The surface this nanobody covers on its target, a bacterial TraR/DksA C4-type zinc finger protein, is mostly helical, with exposed leucines and aromatic rings alongside lysines and polar side chains.

Target sequence: MPLKKKDLKRFRDLLEEKKAALLQNAQRTLHEDMALDSADLPDEMDLASSEYLQSFTFRLRGREKTFLKKIDHALAKLDGGSFGVCEECSEEISLKRLDARPETALCIRCKEDQEKVEKAYG

Starting nanobody: QVQLVESGGGVVQAGGSLRLSCAASGSIYSIIIMAWYRQAPGNVRRLVAAILSTGGGPNYEDSVRGRFTISRDNAENTVSLQMNSLKPEDTAIYYCNVAHLSPVSDDVEQSWGQGTQVTVSS

Predicted complex (target, then binder):
Amino acid sequence: MPLKKKDLKRFRDLLEEKKAALLQNAQRTLHEDMALDSADLPDEMDLASSEYLQSFTFRLRGREKTFLKKIDHALAKLDGGSFGVCEECSEEISLKRLDARPETALCIRCKEDQEKVEKAYG
Amino acid sequence: QVQLVESGGGVVQAGGSLRLSCAASGSIYSIIIMAWYRQAPGNVRRLVAAILSTGGGPNYEDSVRGRFTISRDNAENTVSLQMNSLKPEDTAIYYCNVAHLSPVSDDVEQSWGQGTQVTVSS
């Protein structure tokens, strides 16, 4: 069944919630580390230049960055009208799969095929 | 790429208020942090305030805490800085800055606005 406007809003809210949780966790970790490091350092060093943003991005692990990219891609698909369509085979992605993984770009079949290829080379 | 357009700077009397705005365009879903920096004559550029792209977790330099408010509007992709109770020491060039994910790598990149002058006269 095609996705309804109510479903699209629900998936957008879910994607935004996932993104917010990830970014808030990274921010919390950074501020905890800054408190430890600044025990002997002036506050000015914590705020000089663009070091805050660079420090934040160092706290993002590789898999977190990959997850953020998937979320960003899915949000762009919501705006563009292609959300819920498999990028490999163009079939609809099941609602059940989208409920569990709204950031997915592939239906379960194409995802399984991708994993087989990755194992063969890796 | 993310492009930034700033507005709202000017000359104001001590105790007055200004509201800076920065509109983001381009790969807007890739933005993870939006921030305001300032640079007074003879000083380094320093963080004033930062906010997660999802609107959470505002962080402020100690000297502006309670007087300045950073906020963003998801619908407009705009970050704003409401500056109240302005003091002569707030005189600076204010820069909009974002941290955003690279579309092709795991790198995080920064984009800067052109800067807007804020002058607070006694």
């Amino acid at each position: 069944m095609p996705l309804k406007k109510k479903d699209l809003k629900r998936f957008r809210d879910l994607l935004e919630e996932k993104k917010a949780a990830l970014l808030q966790n990274a921010q919390r970790t950074l501020h905890e580390d800054m408190a430890l490091d600044s025990a002997d350092l002036p506050d000015e060093m914590d705020l000089a230049s663009s070091e805050y943003l660079q420090s934040f991005t160092f706290r993002l692990r590789g898999r977190e960055k990959t997850f953020l990219k998937k979320i960003d891609h899915a949000l762009a698909k919501l705006d563009g009208g292609s959300f819920g369509v498999c990028e490999e085979c163009s079939e609809e992605i099941s609602l059940k799969r989208l409920d569990a993984r709204p950031e997915t770009a592939l239906c379960i079949r194409c995802k399984e095929d991708q994993e087989k290829v990755e194992k063969a080379y890796g | 790429q993310v492009q930034l357009v700033e507005s709202g700077g000017g000359v104001v009397q001590a105790g007055g208020s200004l509201r800076l705005s920065c509109a983001a365009s381009g790969s807007i879903y890739s933005i993870i942090i939006m921030a305001w920096y300032r640079q007074a004559p003879g000083n380094v550029r320093r963080l004033v305030a930062a906010i997660l792209s999802t609107g959470g977790g505002p962080n402020y330099e100690d000297s502006v805490r309670g007087r300045f408010t950073i906020s963003r509007d998801n619908a407009e992709n705009t970050v704003s800085l409401q500056m109240n109770s302005l003091k002569p020491e707030d005189t600076a060039i204010y820069y909009c800055n974002v941290a955003h994910l690279s579309p092709v790598s795991d790198d995080v990149e920064q984009s800067w606005g052109q800067g807007t002058q804020v002058t607070v006269s006694s």

Every structure and outcome here comes from computation, and none has been measured. Numbering is sequential along each chain, with no antibody scheme applied. Each trial modifies the current lead, meaning the best design so far.

Trial 1 builds S105W from the starting nanobody, and the variant is predicted to be a much weaker binder. S105, in CDR3, has a backbone hydrogen bond with target K69. Tryptophan could in principle keep such a bond, so its bulk may be what the loop cannot accommodate. The variant has no reliable bound pose against which to check that idea.

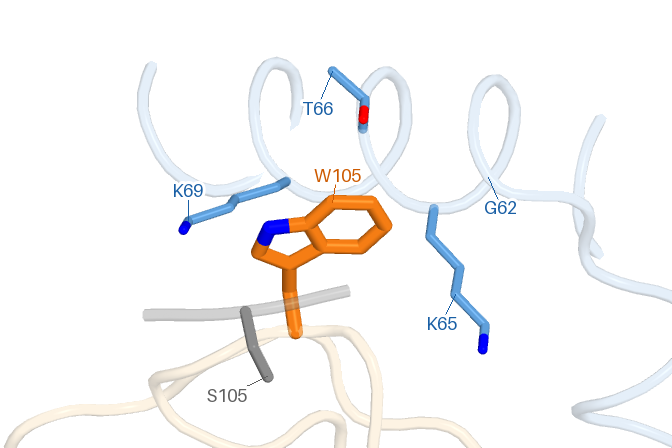
S105W near target G62, K65, T66 and K69, with the old side chain gray, the new one orange and target residues blue. Dashes in these pictures mark polar contacts in a single prediction; the text follows the consensus of the predictions, so the two can differ.

If the binder takes on S30R+L101Q+P103M, as in trial 2, its engagement will likely be severely impaired. In the current lead, CDR3 residue L101 rests against target K65, L68 and K69, while binder S30 only grazes target D72 and binder P103 has no lasting contact. Making the leucine polar is the obvious suspect, but the replacements come together and the new complex cannot be modelled with confidence.

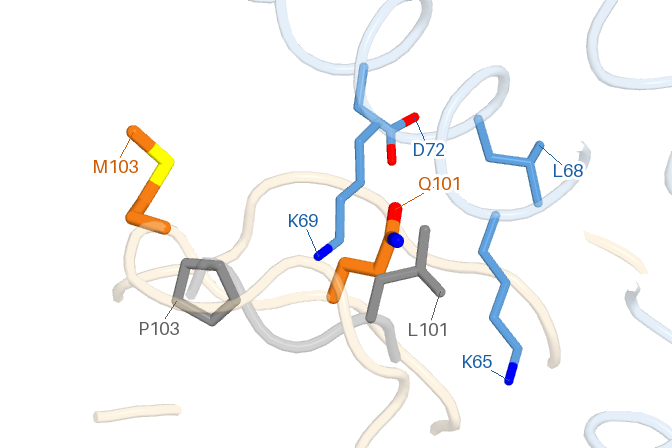
L101Q and P103M laid onto the earlier design's pose, with target K65, L68, K69 and D72.

The expected effect of L101P on affinity, in trial 3, is strongly detrimental, and no dependable pose emerges. Leucine suits a site made of target L68 and the hydrocarbon stems of K65 and K69. Proline has less reach and constrains the backbone, so it could spoil both the packing and the shape of CDR3.

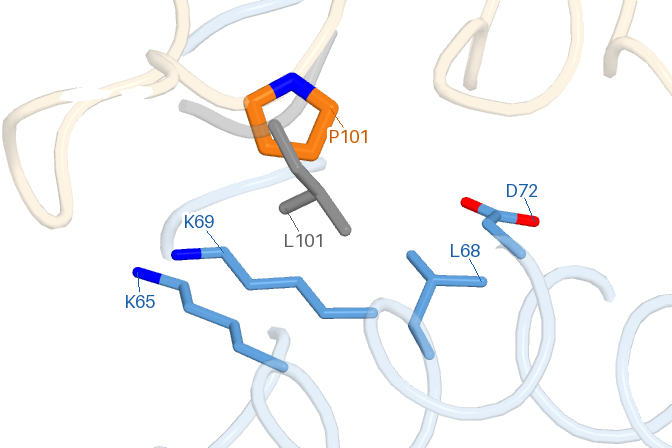
L101P beside target K65, L68, K69 and D72.

Modelled with the target in trial 4, I33W+A35L+N59T seems no different as a binder. In CDR1, W33 keeps the isoleucine's contacts with target L53 and F56 and adds Y52, while L35 merely brushes target A48. CDR2 residue 59 moves from target H31 to target L47. The pose shifts, separating binder Y37 from target S49 and costing binder Y29 its packing against target D79. Gains and losses plausibly cancel, and the starting design stays.

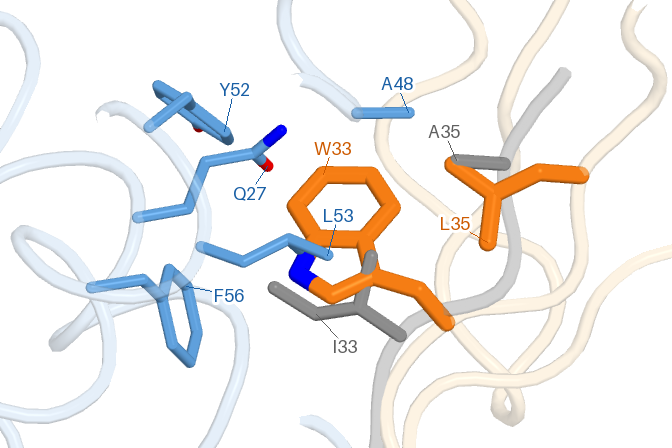
I33W and A35L with target Q27, A48, Y52, L53 and F56.

Trial 5 introduces Y29M+A50G+G56N, likely giving a poorer binder than the current lead. In CDR1, Y29 lies against target D72, L75, A76 and D79 and hydrogen bonds to D79, whereas methionine hardly reaches D72. In CDR2, G50 gives up the alanine's contact with target Y52, and N56 settles against target Q24. The binder repositions, losing CDR1's backbone hydrogen bonds with target K19. A loosened CDR1 could explain the decline, though no single replacement is isolated.

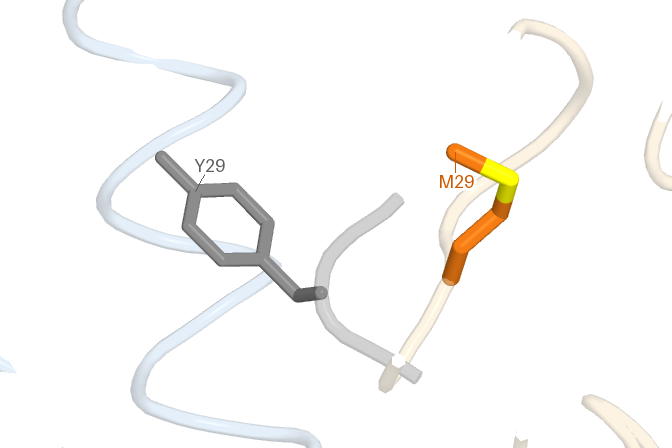
Y29M, with the old binder laid onto the new pose.

With Y29H in trial 6, the predicted interaction benefits. Histidine preserves the hydrogen bond to target D79, the backbone bond with K19 and the packing against D72, L75 and A76. A smaller polar ring may sit more comfortably between those aspartates, but no contact is gained, so the contacts do not really explain the improvement. Y29H becomes the current lead.

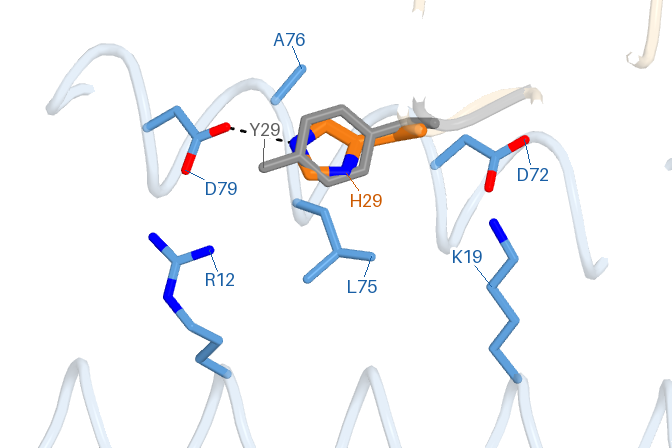
Y29H among target R12, K19, D72, L75, A76 and D79.

Built from that lead, I31P+A99V+S105Y is computed to be a far weaker binder in trial 7. Beforehand, binder I31 and S105 make backbone hydrogen bonds with target K19 and K69 respectively, and binder A99 touches target L53. Afterwards, the placement is too uncertain to read. Proline could distort CDR1, or the larger side chains could crowd CDR3, echoing S105W.

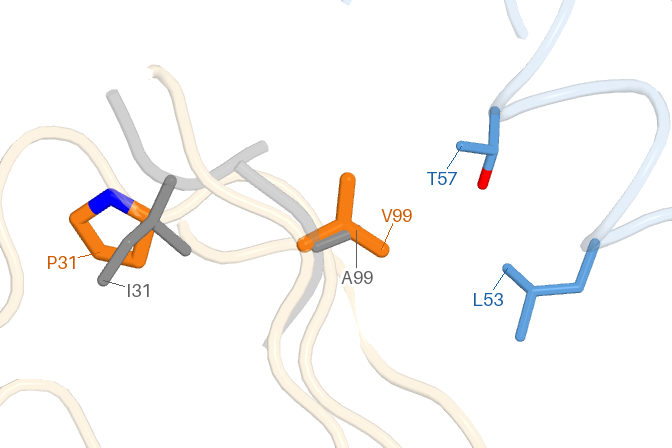
A99V and I31P, shown with target L53 and T57.

If the binder takes on D106N, as in trial 8, its engagement will likely be preserved. This CDR3 residue loses its salt bridge with target K69 but keeps its backbone hydrogen bond with K65, and binder N59 picks up target Y52. The charge seems dispensable, perhaps because water competes well for such a pairing. The current lead keeps D106.

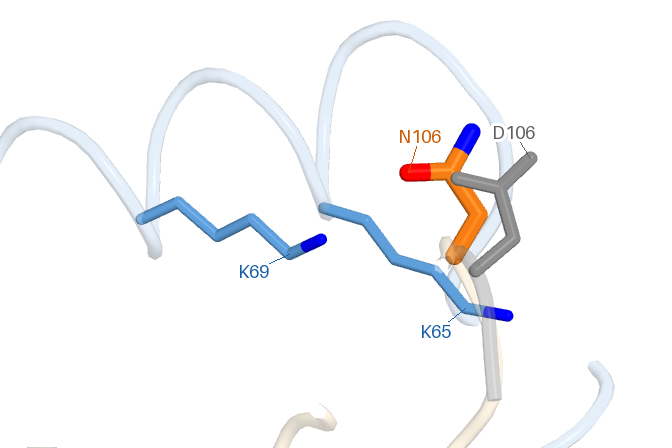
D106N next to target K65 and K69.

In trial 9, the predicted effect of G57P on affinity is beneficial. Both residues make a backbone hydrogen bond from CDR2 to target Q27. Elsewhere, binder N59 gains contact with target Y52, while binder S102 loses its backbone bond with target K69. That exchange does not clearly account for the gain; proline may instead help by restricting a flexible loop. The current lead now carries Y29H+G57P.

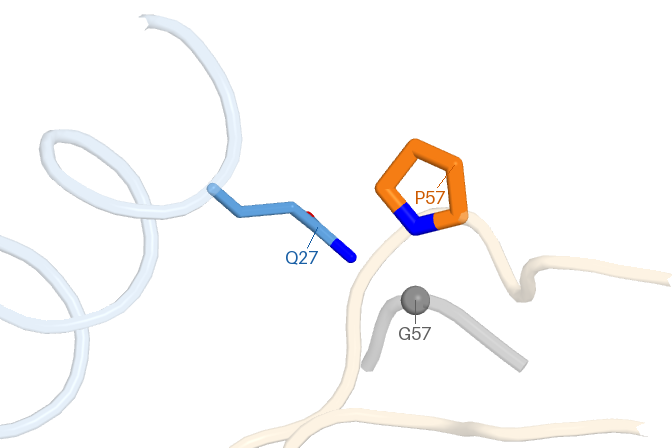
G57P beside target Q27.

Modelled in complex in trial 10, H29N appears to be a weaker binder. Asparagine retains the hydrogen bonds with target K19 and D79, but its packing shrinks to L75 alone, and binder I32 slips off target F56. This suggests that the ring's surface contributes something beyond hydrogen bonding. H29 stays.

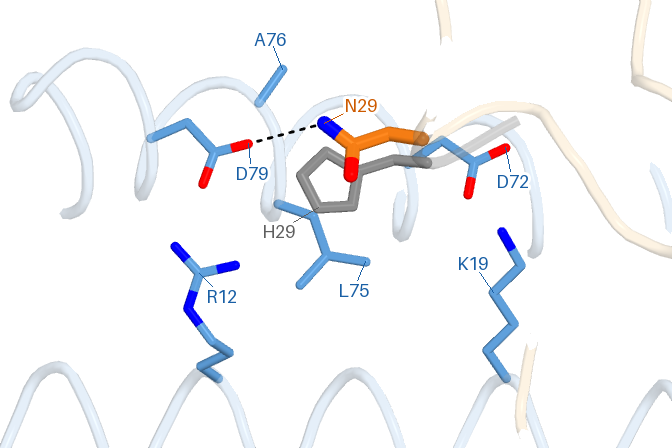
H29N with target R12, K19, D72, L75, A76 and D79.

S30T+I32L+P57G, in trial 11, is likely on par with the current lead. Binder T30 now lies against target D72 and hydrogen bonds to it, and L32 keeps target L23 while trading F56 for L60. Binder R46 also forms a salt bridge with target D46. However, binder H29 loses its backbone bond with target K19 and its packing against D72 and L75. Those losses and the missing proline may offset the gains, and nothing is carried forward.

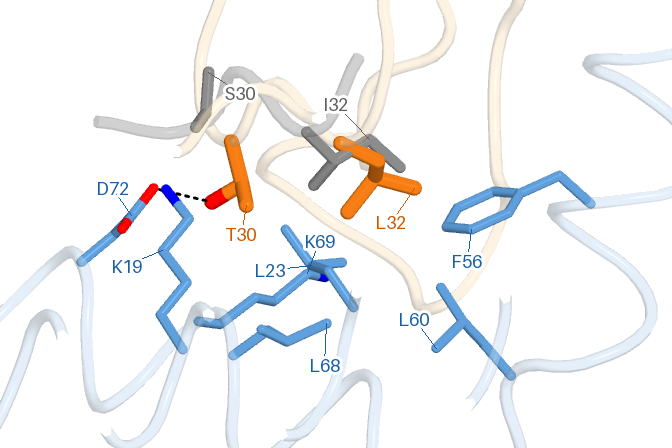
I32L and S30T with target K19, L23, F56, L60, L68, K69 and D72.

With S30T+I32L+Q110F in trial 12, the modelled interaction improves. In CDR3, Q110 contacts only target L53, whereas phenylalanine spreads across L53, Q54 and T57. Binder T30 just skims target D72, and L32 holds target L23 but not F56. Binder A35 meets target L53, binder Y37 gains a hydrogen bond to the backbone of target Y52, and binder P57 loses its bond with target Q27. The ring's broader coverage is an appealing explanation, although Q110F is never tested alone. All three replacements join the current lead.

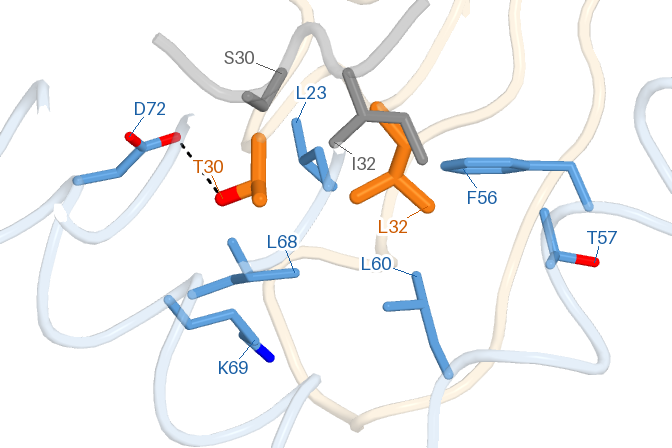
I32L and S30T with target L23, F56, T57, L60, L68, K69 and D72.

Trial 13 builds S53N+T54K+N59R on this lead, and the result is predicted to bind far more weakly. In CDR2, K54 forms a salt bridge with target E16 and keeps A20, but loses the threonine's contact with K19. Binder N53 remains peripheral, and R59 still rests on target H31. The contacts do not explain so large a drop, though added positive charge near target K19 may contribute.

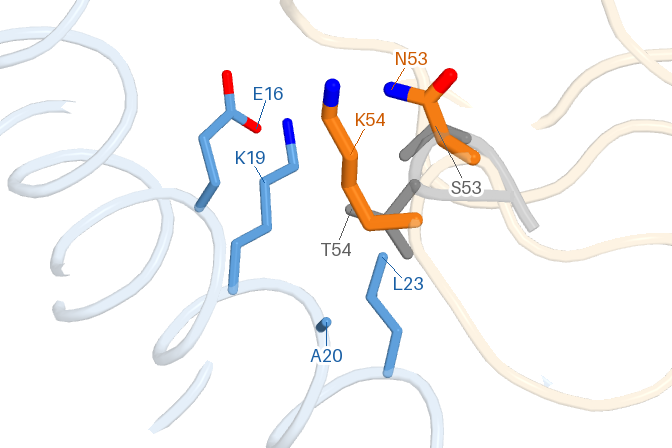
T54K and S53N near target E16, K19, A20 and L23.

If the binder takes on L52R+A99M+V104Y, as in trial 14, its engagement will likely be badly impaired. CDR2 residue L52 nestles among target L23, Q24, Q27 and F56, while binder A99 and V104 make only glancing contact. The variant yields no trustworthy pose. Burying arginine against leucine and phenylalanine would be costly, but the bulkier CDR3 residues could share the blame.

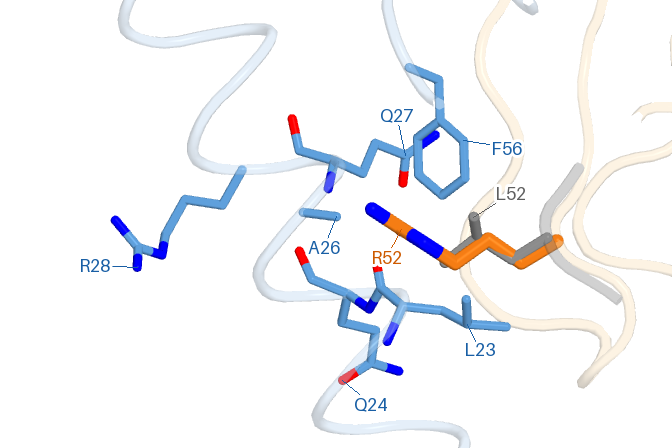
L52R laid onto the earlier design's pose, with target L23, Q24, A26, Q27, R28 and F56.

For P57G+S102P+V104G, in trial 15, no effect on affinity is expected. Binder G57 regains the backbone bond with target Q27, while binder Y37 loses its bond to target Y52. In CDR3, residue 102 only brushes target K69 either way, and G104 gives up a similarly faint contact. Removing P57 carries no net cost here, so either its benefit depends on context or the other replacements compensate. The current lead is unchanged.

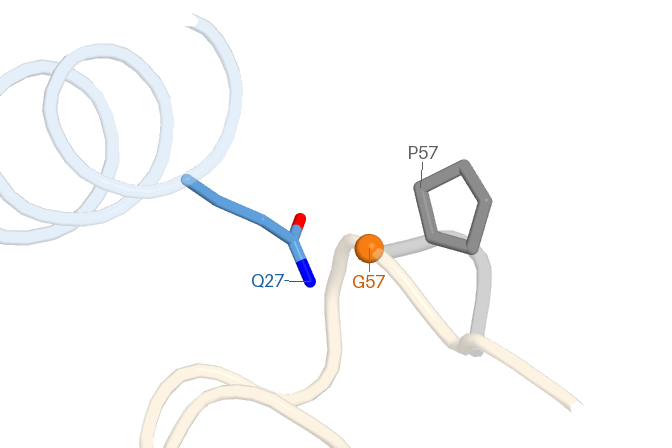
P57G beside target Q27.

The best design overall comes from trial 12 and carries Y29H+S30T+I32L+G57P+Q110F. It is predicted to be a far better binder than the start, with a confidently modelled interface.

Final sequence: QVQLVESGGGVVQAGGSLRLSCAASGSIHTILIMAWYRQAPGNVRRLVAAILSTGGPPNYEDSVRGRFTISRDNAENTVSLQMNSLKPEDTAIYYCNVAHLSPVSDDVEFSWGQGTQVTVSS

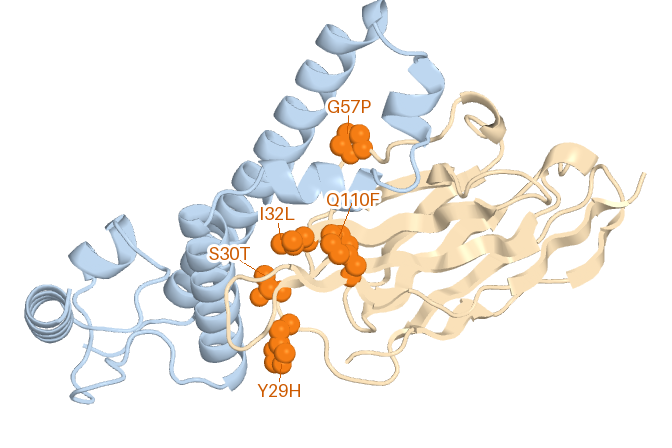
The whole final complex, with the target pale blue, the binder pale orange and side chains that differ from the start as orange spheres.

The predictions favor a binder that covers the target's nonpolar patches with nonpolar side chains. Binder L32 and L52 meet target L23, binder I33, A35 and F110 gather around target L53, and binder L101 lies against target K65 and L68. The binder's framework helps too, with L47 on target Y52 and Y37 hydrogen bonding to the target backbone.

At binder position 29, histidine is favored over tyrosine or asparagine, although it is not among the final model's steady contacts. Proline at 57 can help, and 106 does not appear to need its charge. The clearest things to avoid are proline at 101 and tryptophan at 105. On the less direct evidence of combined replacements, the predictions also favor keeping 52 and 101 hydrophobic, 99 small, and CDR2 free of extra positive charge.